Designing a minibinder for a bacterial DUF507 family protein

The target is a bacterial DUF507 family protein, or possibly one domain of it.

Target sequence: MEKYPEQSIAEKINKIVEETFKMIKDLEENKRIKILGTEEEIKKKLGLMFKKESEKKVEKDKSIWEASVAVREFLENALSEGLLEIQGESSEEKETNHTLLIERIKNNIYKFRSYWQF

Starting binder: MESREERRRRRRIRRMARRLIRLVREGDAREAERRIARVPNEDFGDLFDAVFEEIEELIGSESKREFLENAFIEIFDEVLDAYEEEAERRRRRR

In silico complex, binder last:
């Protein structure tokens, strides 16, 4: 367990945002999603999500359900703003790709909680 | 608001989560991974959440909790890799 000043927390958020964006790029390369917005726009929204997650740690009880809600809120906003698009030729394929994106981001939330929160 | 059927499904998922945690604690992460890979797509996200919820509820040393969390982060990442590879093979067949 690490103790760091607030600047270190910001650095950890930036690192997980970079990792998450790289994962999103990998999903685009595999044709699961399409990136329509700029890298800056998407990273900004990811940063807001992870910053909110870092603040929830203090209240403990970090509801597992809340991780799913945080990811779905991020994705709903990104989709409605036209930053991302779920790909697929069928509704089944689209649902699979949607699930992959959600669960991959959620895994990074758990990773962030485990390593970067006090 | 949850139906009786949904409550039974969630209870089954929590039981599976506990079983998976026991497997990893006993050193059999490979078997845990194999079992997770067989889970229907519609249950995968809830199982994912249930595992971490059950870990949080364990009373004991912080190092044991951290070990389990790190192990399952890795296990789920591997399962998601396999799931994505399968989806890619299905797409290429078209």

All structures and outcomes here come from computation, and none from experiment.

The first design is L80K, and here's the deal: it is predicted to bind far worse than the start. Leu80, in the binder's fourth helix, lies against the target's Glu103 and Arg104 and makes a backbone hydrogen bond with that arginine. With lysine there, the complex can't be modelled reliably. The swap probably trades useful nonpolar contact for a positive charge beside Arg104. The starting binder remains the running best.

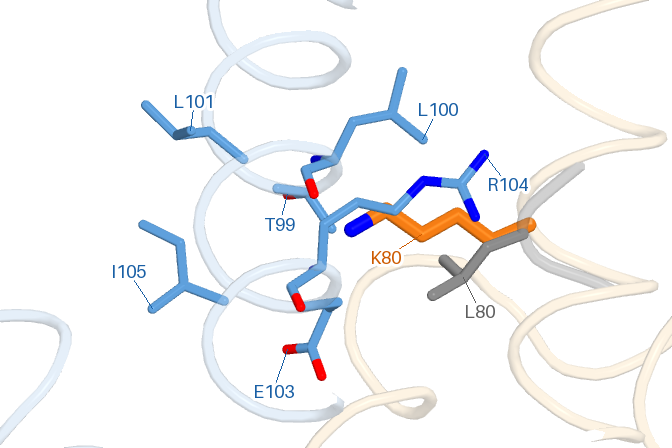
L80K overlaid on the earlier pose near target Leu100, Glu103 and Arg104, with the old side chain gray, the new one orange and target residues blue. These views use one predicted model apiece and draw its polar contacts as dashes; only those that persist from model to model count as bonds in the text.

Next is E88M, which on this prediction would make binding far weaker. Glu88, farther along the same helix, forms a salt bridge with Arg32 in a target loop. Methionine has no charge to offer, and the variant has no dependable binding position. The lost charge pair is the likely cause, and Glu88 stays.

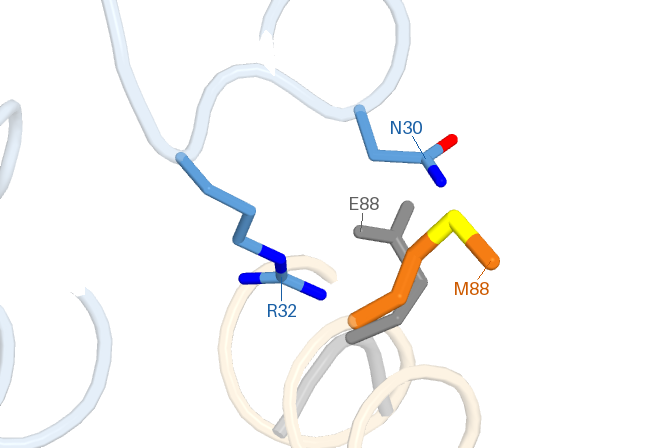
E88M with target Asn30 and Arg32.

The N70Q variant shows improved predicted binding. Asn70, also in the fourth helix, only grazes the target's Ser114 and Tyr115. Glutamine carries the same amide one carbon farther out, apparently enough to hydrogen bond with Ser114. The binder's Arg91 also gains a hydrogen bond to the backbone of target Asn30. This becomes the running best.

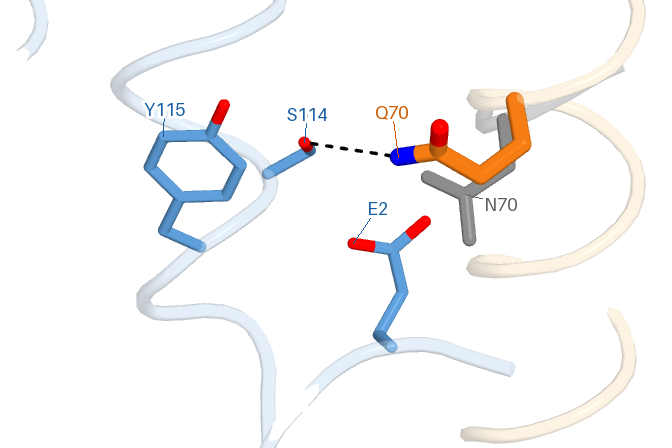
N70Q with target Glu2, Ser114 and Tyr115.

With F52A/Q70E, the prediction is that it binds the target worse. Phe52, in the binder's third helix, rests on target Tyr110, and alanine keeps that contact with much less surface. Glu70 loses the glutamine's hydrogen bond to Ser114 and finds no lasting partner. Either swap could be responsible, and neither is kept.

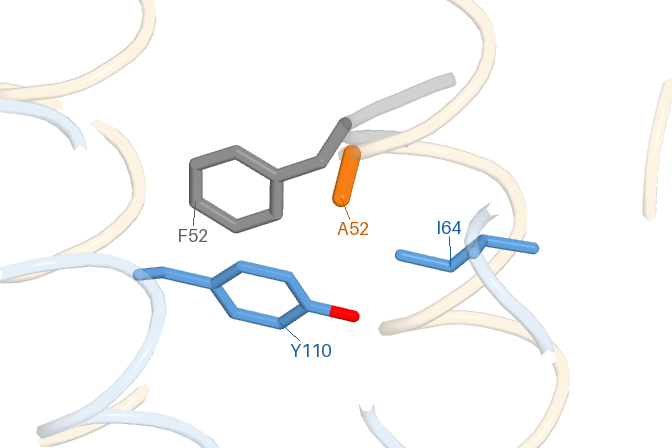
F52A with target Ile64 and Tyr110.

On its prediction, E69M would make binding stronger. Glu69, in the fourth helix, just brushes target Gln117, whereas methionine settles against Tyr110. A flexible, nonpolar side chain plausibly suits that aromatic ring. The gain comes even though binder Asp49 loses touch with target Ile64 and Arg91 gives up its new hydrogen bond. Met69 joins the running best.

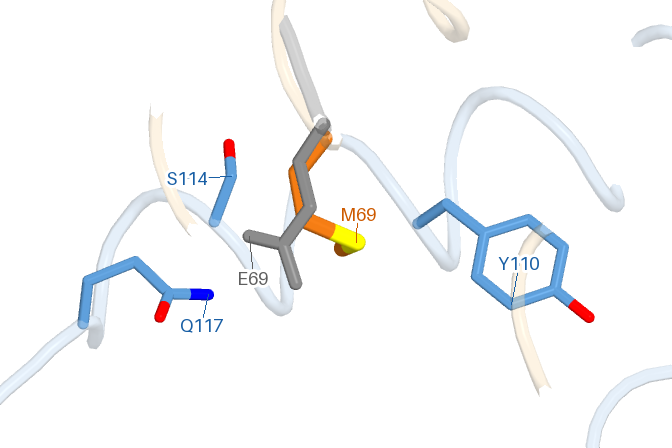
E69M with target Tyr110, Ser114 and Gln117.

The D81R variant shows sharply reduced binding in the model. Asp81, in the fourth helix, forms a salt bridge with target Arg104, so the swap turns an attraction into two positive charges side by side. Binder Phe48 picks up contact with target Lys106 and Asn107, but that doesn't appear to compensate. Asp81 stays.

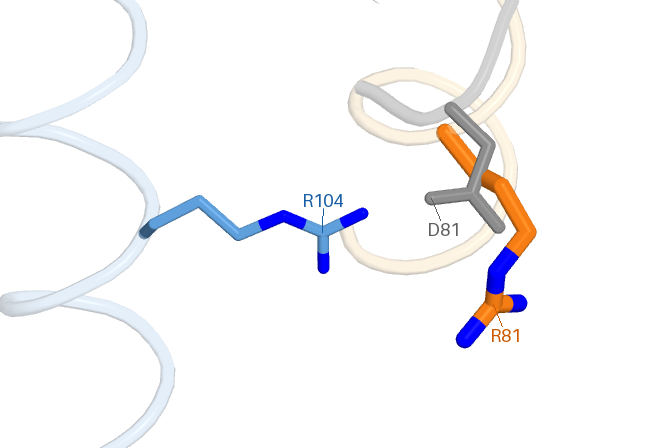
D81R with target Arg104.

Here's the deal with F52Y: it is expected to bind worse. Tyrosine keeps the phenylalanine's contact with target Tyr110, reaches Ile64 and hydrogen bonds to Asn107. Elsewhere, binder Glu66 gains contact with target Phe118, while binder Glu62 loses its hydrogen bond to that residue's backbone. The contacts don't clearly explain the drop, though burying a hydroxyl may carry a cost. Phe52 stays.

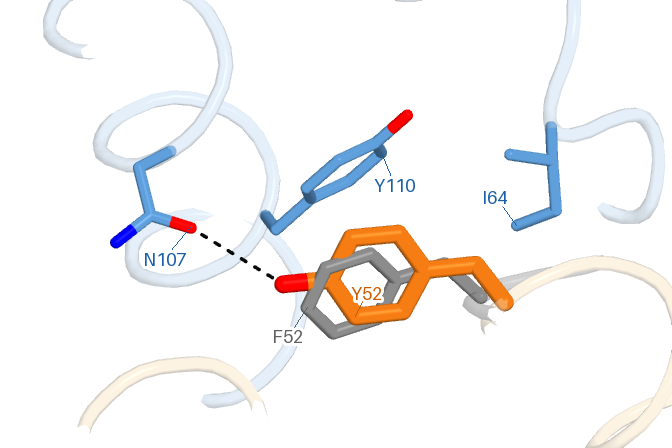
F52Y with target Ile64, Asn107 and Tyr110.

The prediction for E66Q/I73V, both in the fourth helix, is far stronger binding. Glu66 lay against target Gln117, while Gln66 hydrogen bonds to the backbone of Ser114. Val73 does what isoleucine did, nestling against target Tyr110 and Lys111 with a backbone hydrogen bond to Asn107. Binder Gly45 loses a backbone hydrogen bond to target Lys106. The new amide contact or a better fit from the smaller valine could explain the gain, and both swaps enter the running best.

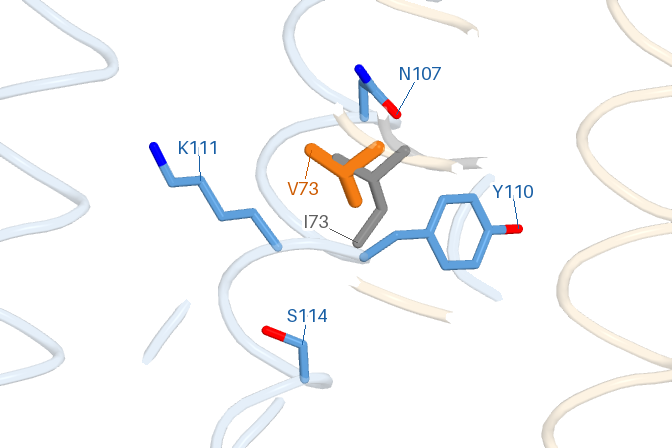
I73V with target Asn107, Tyr110, Lys111 and Ser114.

The E88K variant shows reduced predicted binding. The salt bridge to target Arg32 disappears, and lysine hardly meets that residue. Both a neutral and a positive replacement have now fared poorly, which points to the negative charge as what matters at binder position 88. The glutamate stays.

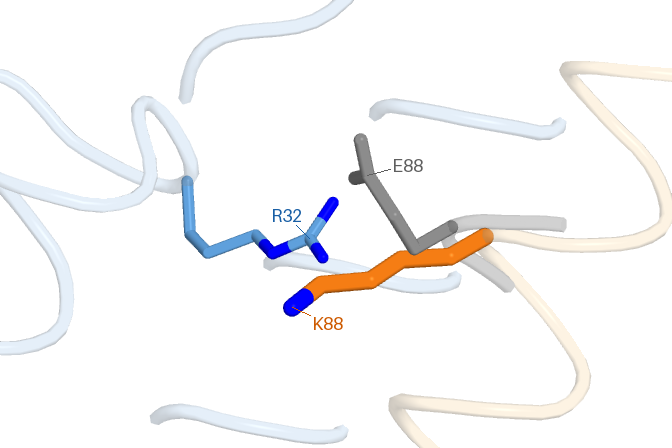
E88K with target Arg32.

For N41L/F48M/D77E, the model says it binds better. In the binder's third helix, Asn41 had no lasting contact, while leucine lies against target Thr99 and Leu100. Phe48 was by now only skimming target Glu103, and the more flexible methionine fits along Lys106, Asn107 and Tyr110. In the fourth helix, Glu77 gives up the aspartate's salt bridge to target Arg104 and makes only glancing contacts.

Around these swaps, binder Phe44 meets target Glu103 again and Gly45 recovers its hydrogen bond, while binder Tyr83 leaves target Thr96 and Leu100 and binder Glu84 loses a hydrogen bond to Asn30. Better nonpolar coverage is a reasonable explanation, but no single swap can take the credit. All three go into the running best.

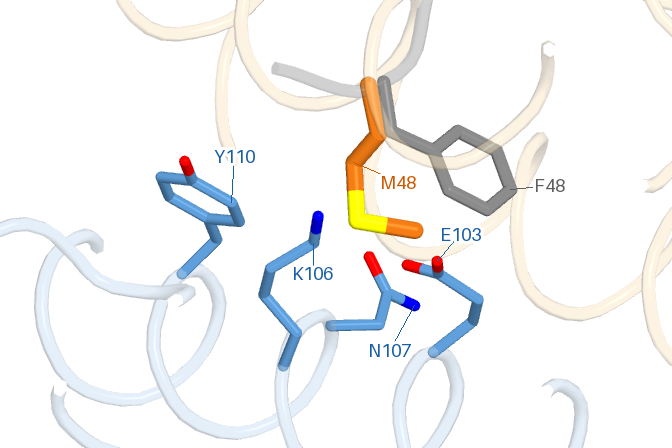
F48M with target Glu103, Lys106, Asn107 and Tyr110.

As predicted here, L41I/L80A/E84R would make binding far weaker. No trustworthy complex emerges, so only the old contacts can guide us. Glu84, in the fourth helix, forms salt bridges with target Arg32 and Arg104, and an arginine would probably repel both. Alanine removes most of Leu80's surface, and isoleucine changes the shape facing target Thr99 and Leu100. The blame can't be divided, and none is kept.

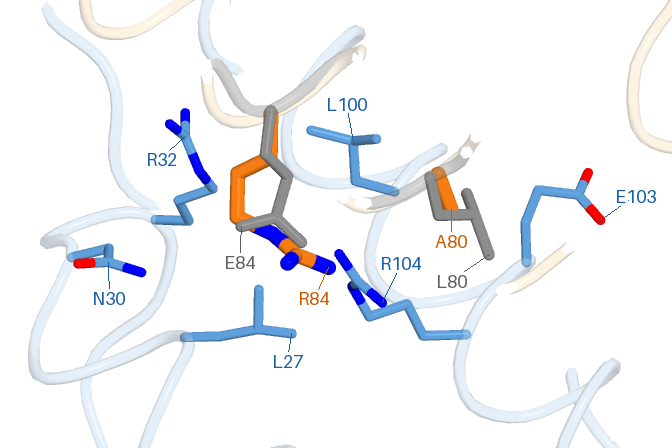
E84R and L80A overlaid on the earlier pose near target Arg32, Leu100, Glu103 and Arg104.

The Q66E/M69E variant shows essentially unchanged predicted binding. Gln66's hydrogen bond to the target's Ser114 backbone goes, as does Met69's contact, which has shifted to Arg113 and Ser114. Both restored glutamates merely graze Ser114. These positions seem to matter little in the present background, despite Met69's earlier gain. That hints that Val73 contributed to the E66Q/I73V result, without proving it. The running best is unchanged.

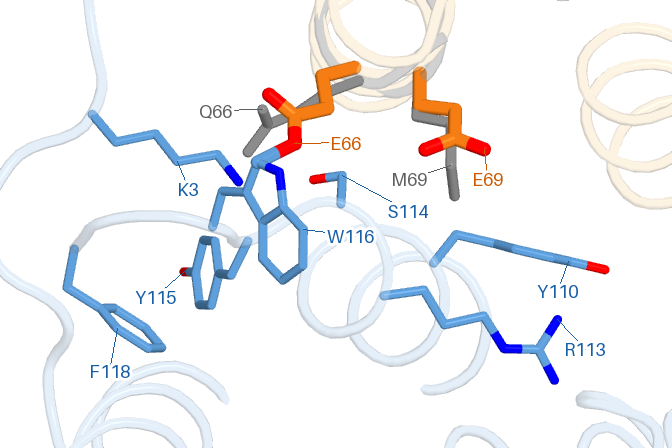
Q66E and M69E with target Tyr110, Arg113, Ser114 and Phe118.

So here's the deal with L80F/E84I: it is modelled to bind far worse. Phe80 covers target Leu100, Glu103 and Arg104 but lacks the leucine's backbone hydrogen bond. Ile84 touches target Asn30 and forfeits the salt bridges to Arg32 and Arg104. The third helix seems to shift too, gaining contact with target Ile64 while losing its hold at Leu100, Glu103 and Lys106 through Leu41, Phe44 and Gly45. Lost charge pairing and a bulky ring may both contribute. Neither swap is kept.

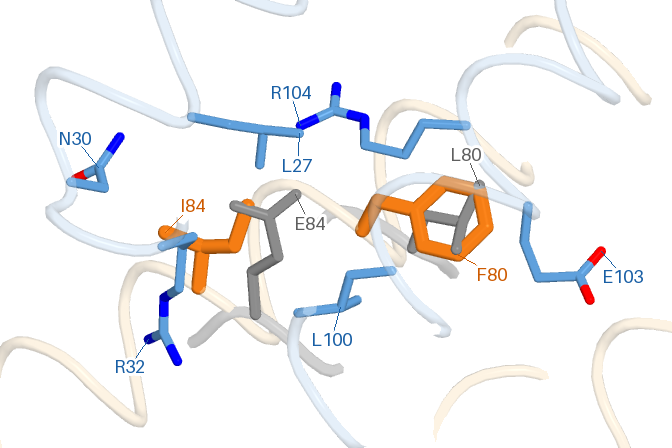
E84I and L80F with target Asn30, Arg32, Leu100, Glu103 and Arg104.

On this prediction, D49E/F76Y/A87R would make binding much weaker. In the third helix, Glu49 retains the aspartate's links to target Ser68 and Lys106 but loses the hydrogen bond to Tyr110. In the fourth, Phe76 and Ala87 were marginal contacts. Tyr76 now hydrogen bonds to target Glu103 and lies against Asn107 and Tyr110, while Arg87 reaches Thr96 and Asn97 but sits near the positive Arg32. Binder Met48 and Gly45 lose their contacts with Lys106, and Met48 also leaves Asn107. Repulsion and crowding may outweigh the new contacts, and the running best stands.

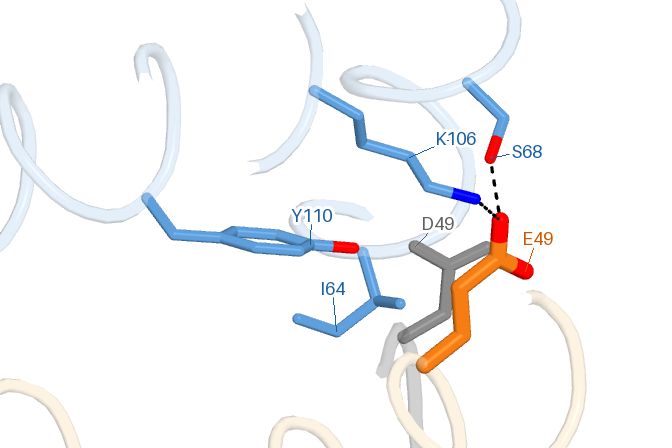
D49E with target Ile64, Ser68, Lys106 and Tyr110.

The E62L variant shows about the same computed binding. Glu62, early in the fourth helix, lies against target Gln117 and Phe118 and hydrogen bonds to the Phe118 backbone. Leucine keeps none of this, though binder Leu41 gains contact with target Thr96. The target's tail probably contributes little through this position. Glu62 stays.

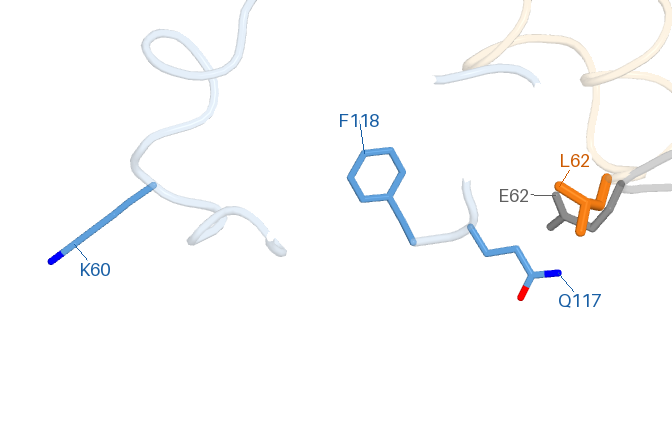
E62L with target Lys60, Gln117 and Phe118.

The deal with F52L/E56D/R91M is that it is predicted to bind worse. Leu52 still rests on target Tyr110, but the shorter Asp56, also in the third helix, loses the glutamate's salt bridge to Arg113. Met91, late in the fourth helix, removes a like charge near target Arg32 and still touches Glu93, but gives up a salt bridge to Glu93 and a regained hydrogen bond to the Asn30 backbone. Binder Asp49 also loses its hydrogen bond to Ser68. The polar losses may add up, and none of the swaps is kept.

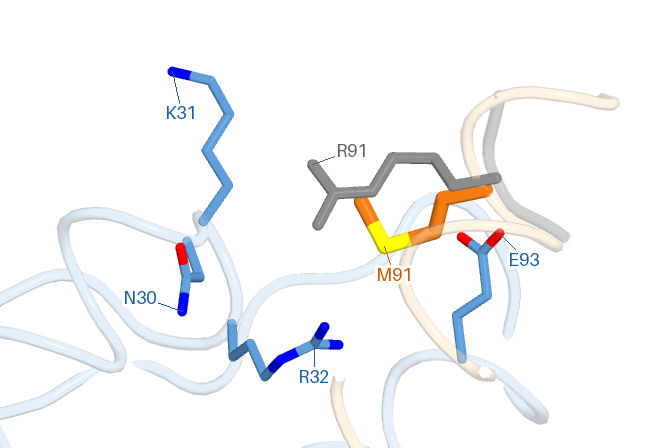
R91M with target Asn30, Lys31, Arg32 and Glu93.

Going by the prediction, F52V/R94I would make binding about the same. Valine keeps the contact with target Tyr110, while isoleucine at the binder's tail drops the arginine's salt bridges to target Glu89 and Glu93. Binder Met69 moves from Arg113 and Ser114 to Tyr110, and Met48 and Phe76 gain contact with Glu103 and Asn107, respectively. Unless the effects cancel, neither the ring at 52 nor the charge at 94 looks essential. The running best is retained.

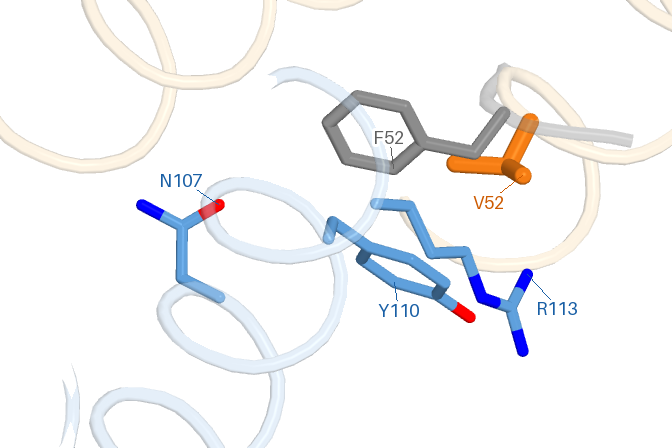
F52V with target Asn107, Tyr110 and Arg113.

The overall best carries N41L/F48M/E66Q/E69M/N70Q/I73V/D77E. It has a confidently modelled interface and is predicted to bind far better than the start.

Final binder: MESREERRRRRRIRRMARRLIRLVREGDAREAERRIARVPLEDFGDLMDAVFEEIEELIGSESKRQFLMQAFVEIFEEVLDAYEEEAERRRRRR

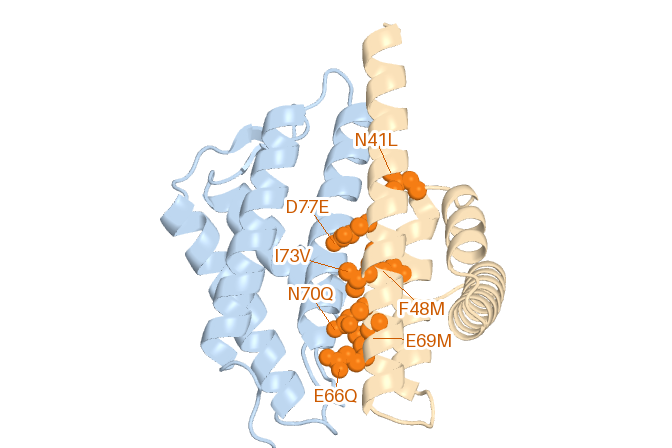
The final complex, with the target pale blue, the binder pale orange and the side chains that differ from the start as orange spheres.

So what does this target want? The predictions favor acidic binder residues facing its Arg32 and Arg104. Asp81 and Glu88 have the clearest support, from single swaps, and Glu84 reaches both arginines, though it was only changed alongside other residues. Leucine is favored next door at binder position 80, where lysine alone is very costly and designs with alanine or phenylalanine also fare badly.

Along the target helix from Thr99 to Lys111, the predictions favor moderately sized nonpolar side chains, namely binder Leu41, Met48 and Val73, each of which arrived with other swaps. Binder position 52 suits phenylalanine against target Tyr110 and seems to tolerate valine. Asp49 and Glu56 look worth keeping opposite target Lys106 and Arg113. Gln70 helped on arrival, although its hydrogen bond doesn't persist in the final model, and positions 62, 66, 69 and 94 appear more forgiving.

The predictions argue against adding positive charge near target Arg32 or Arg104, removing the acids at binder positions 81, 84 and 88, and placing tyrosine at position 52, even though it makes more contacts.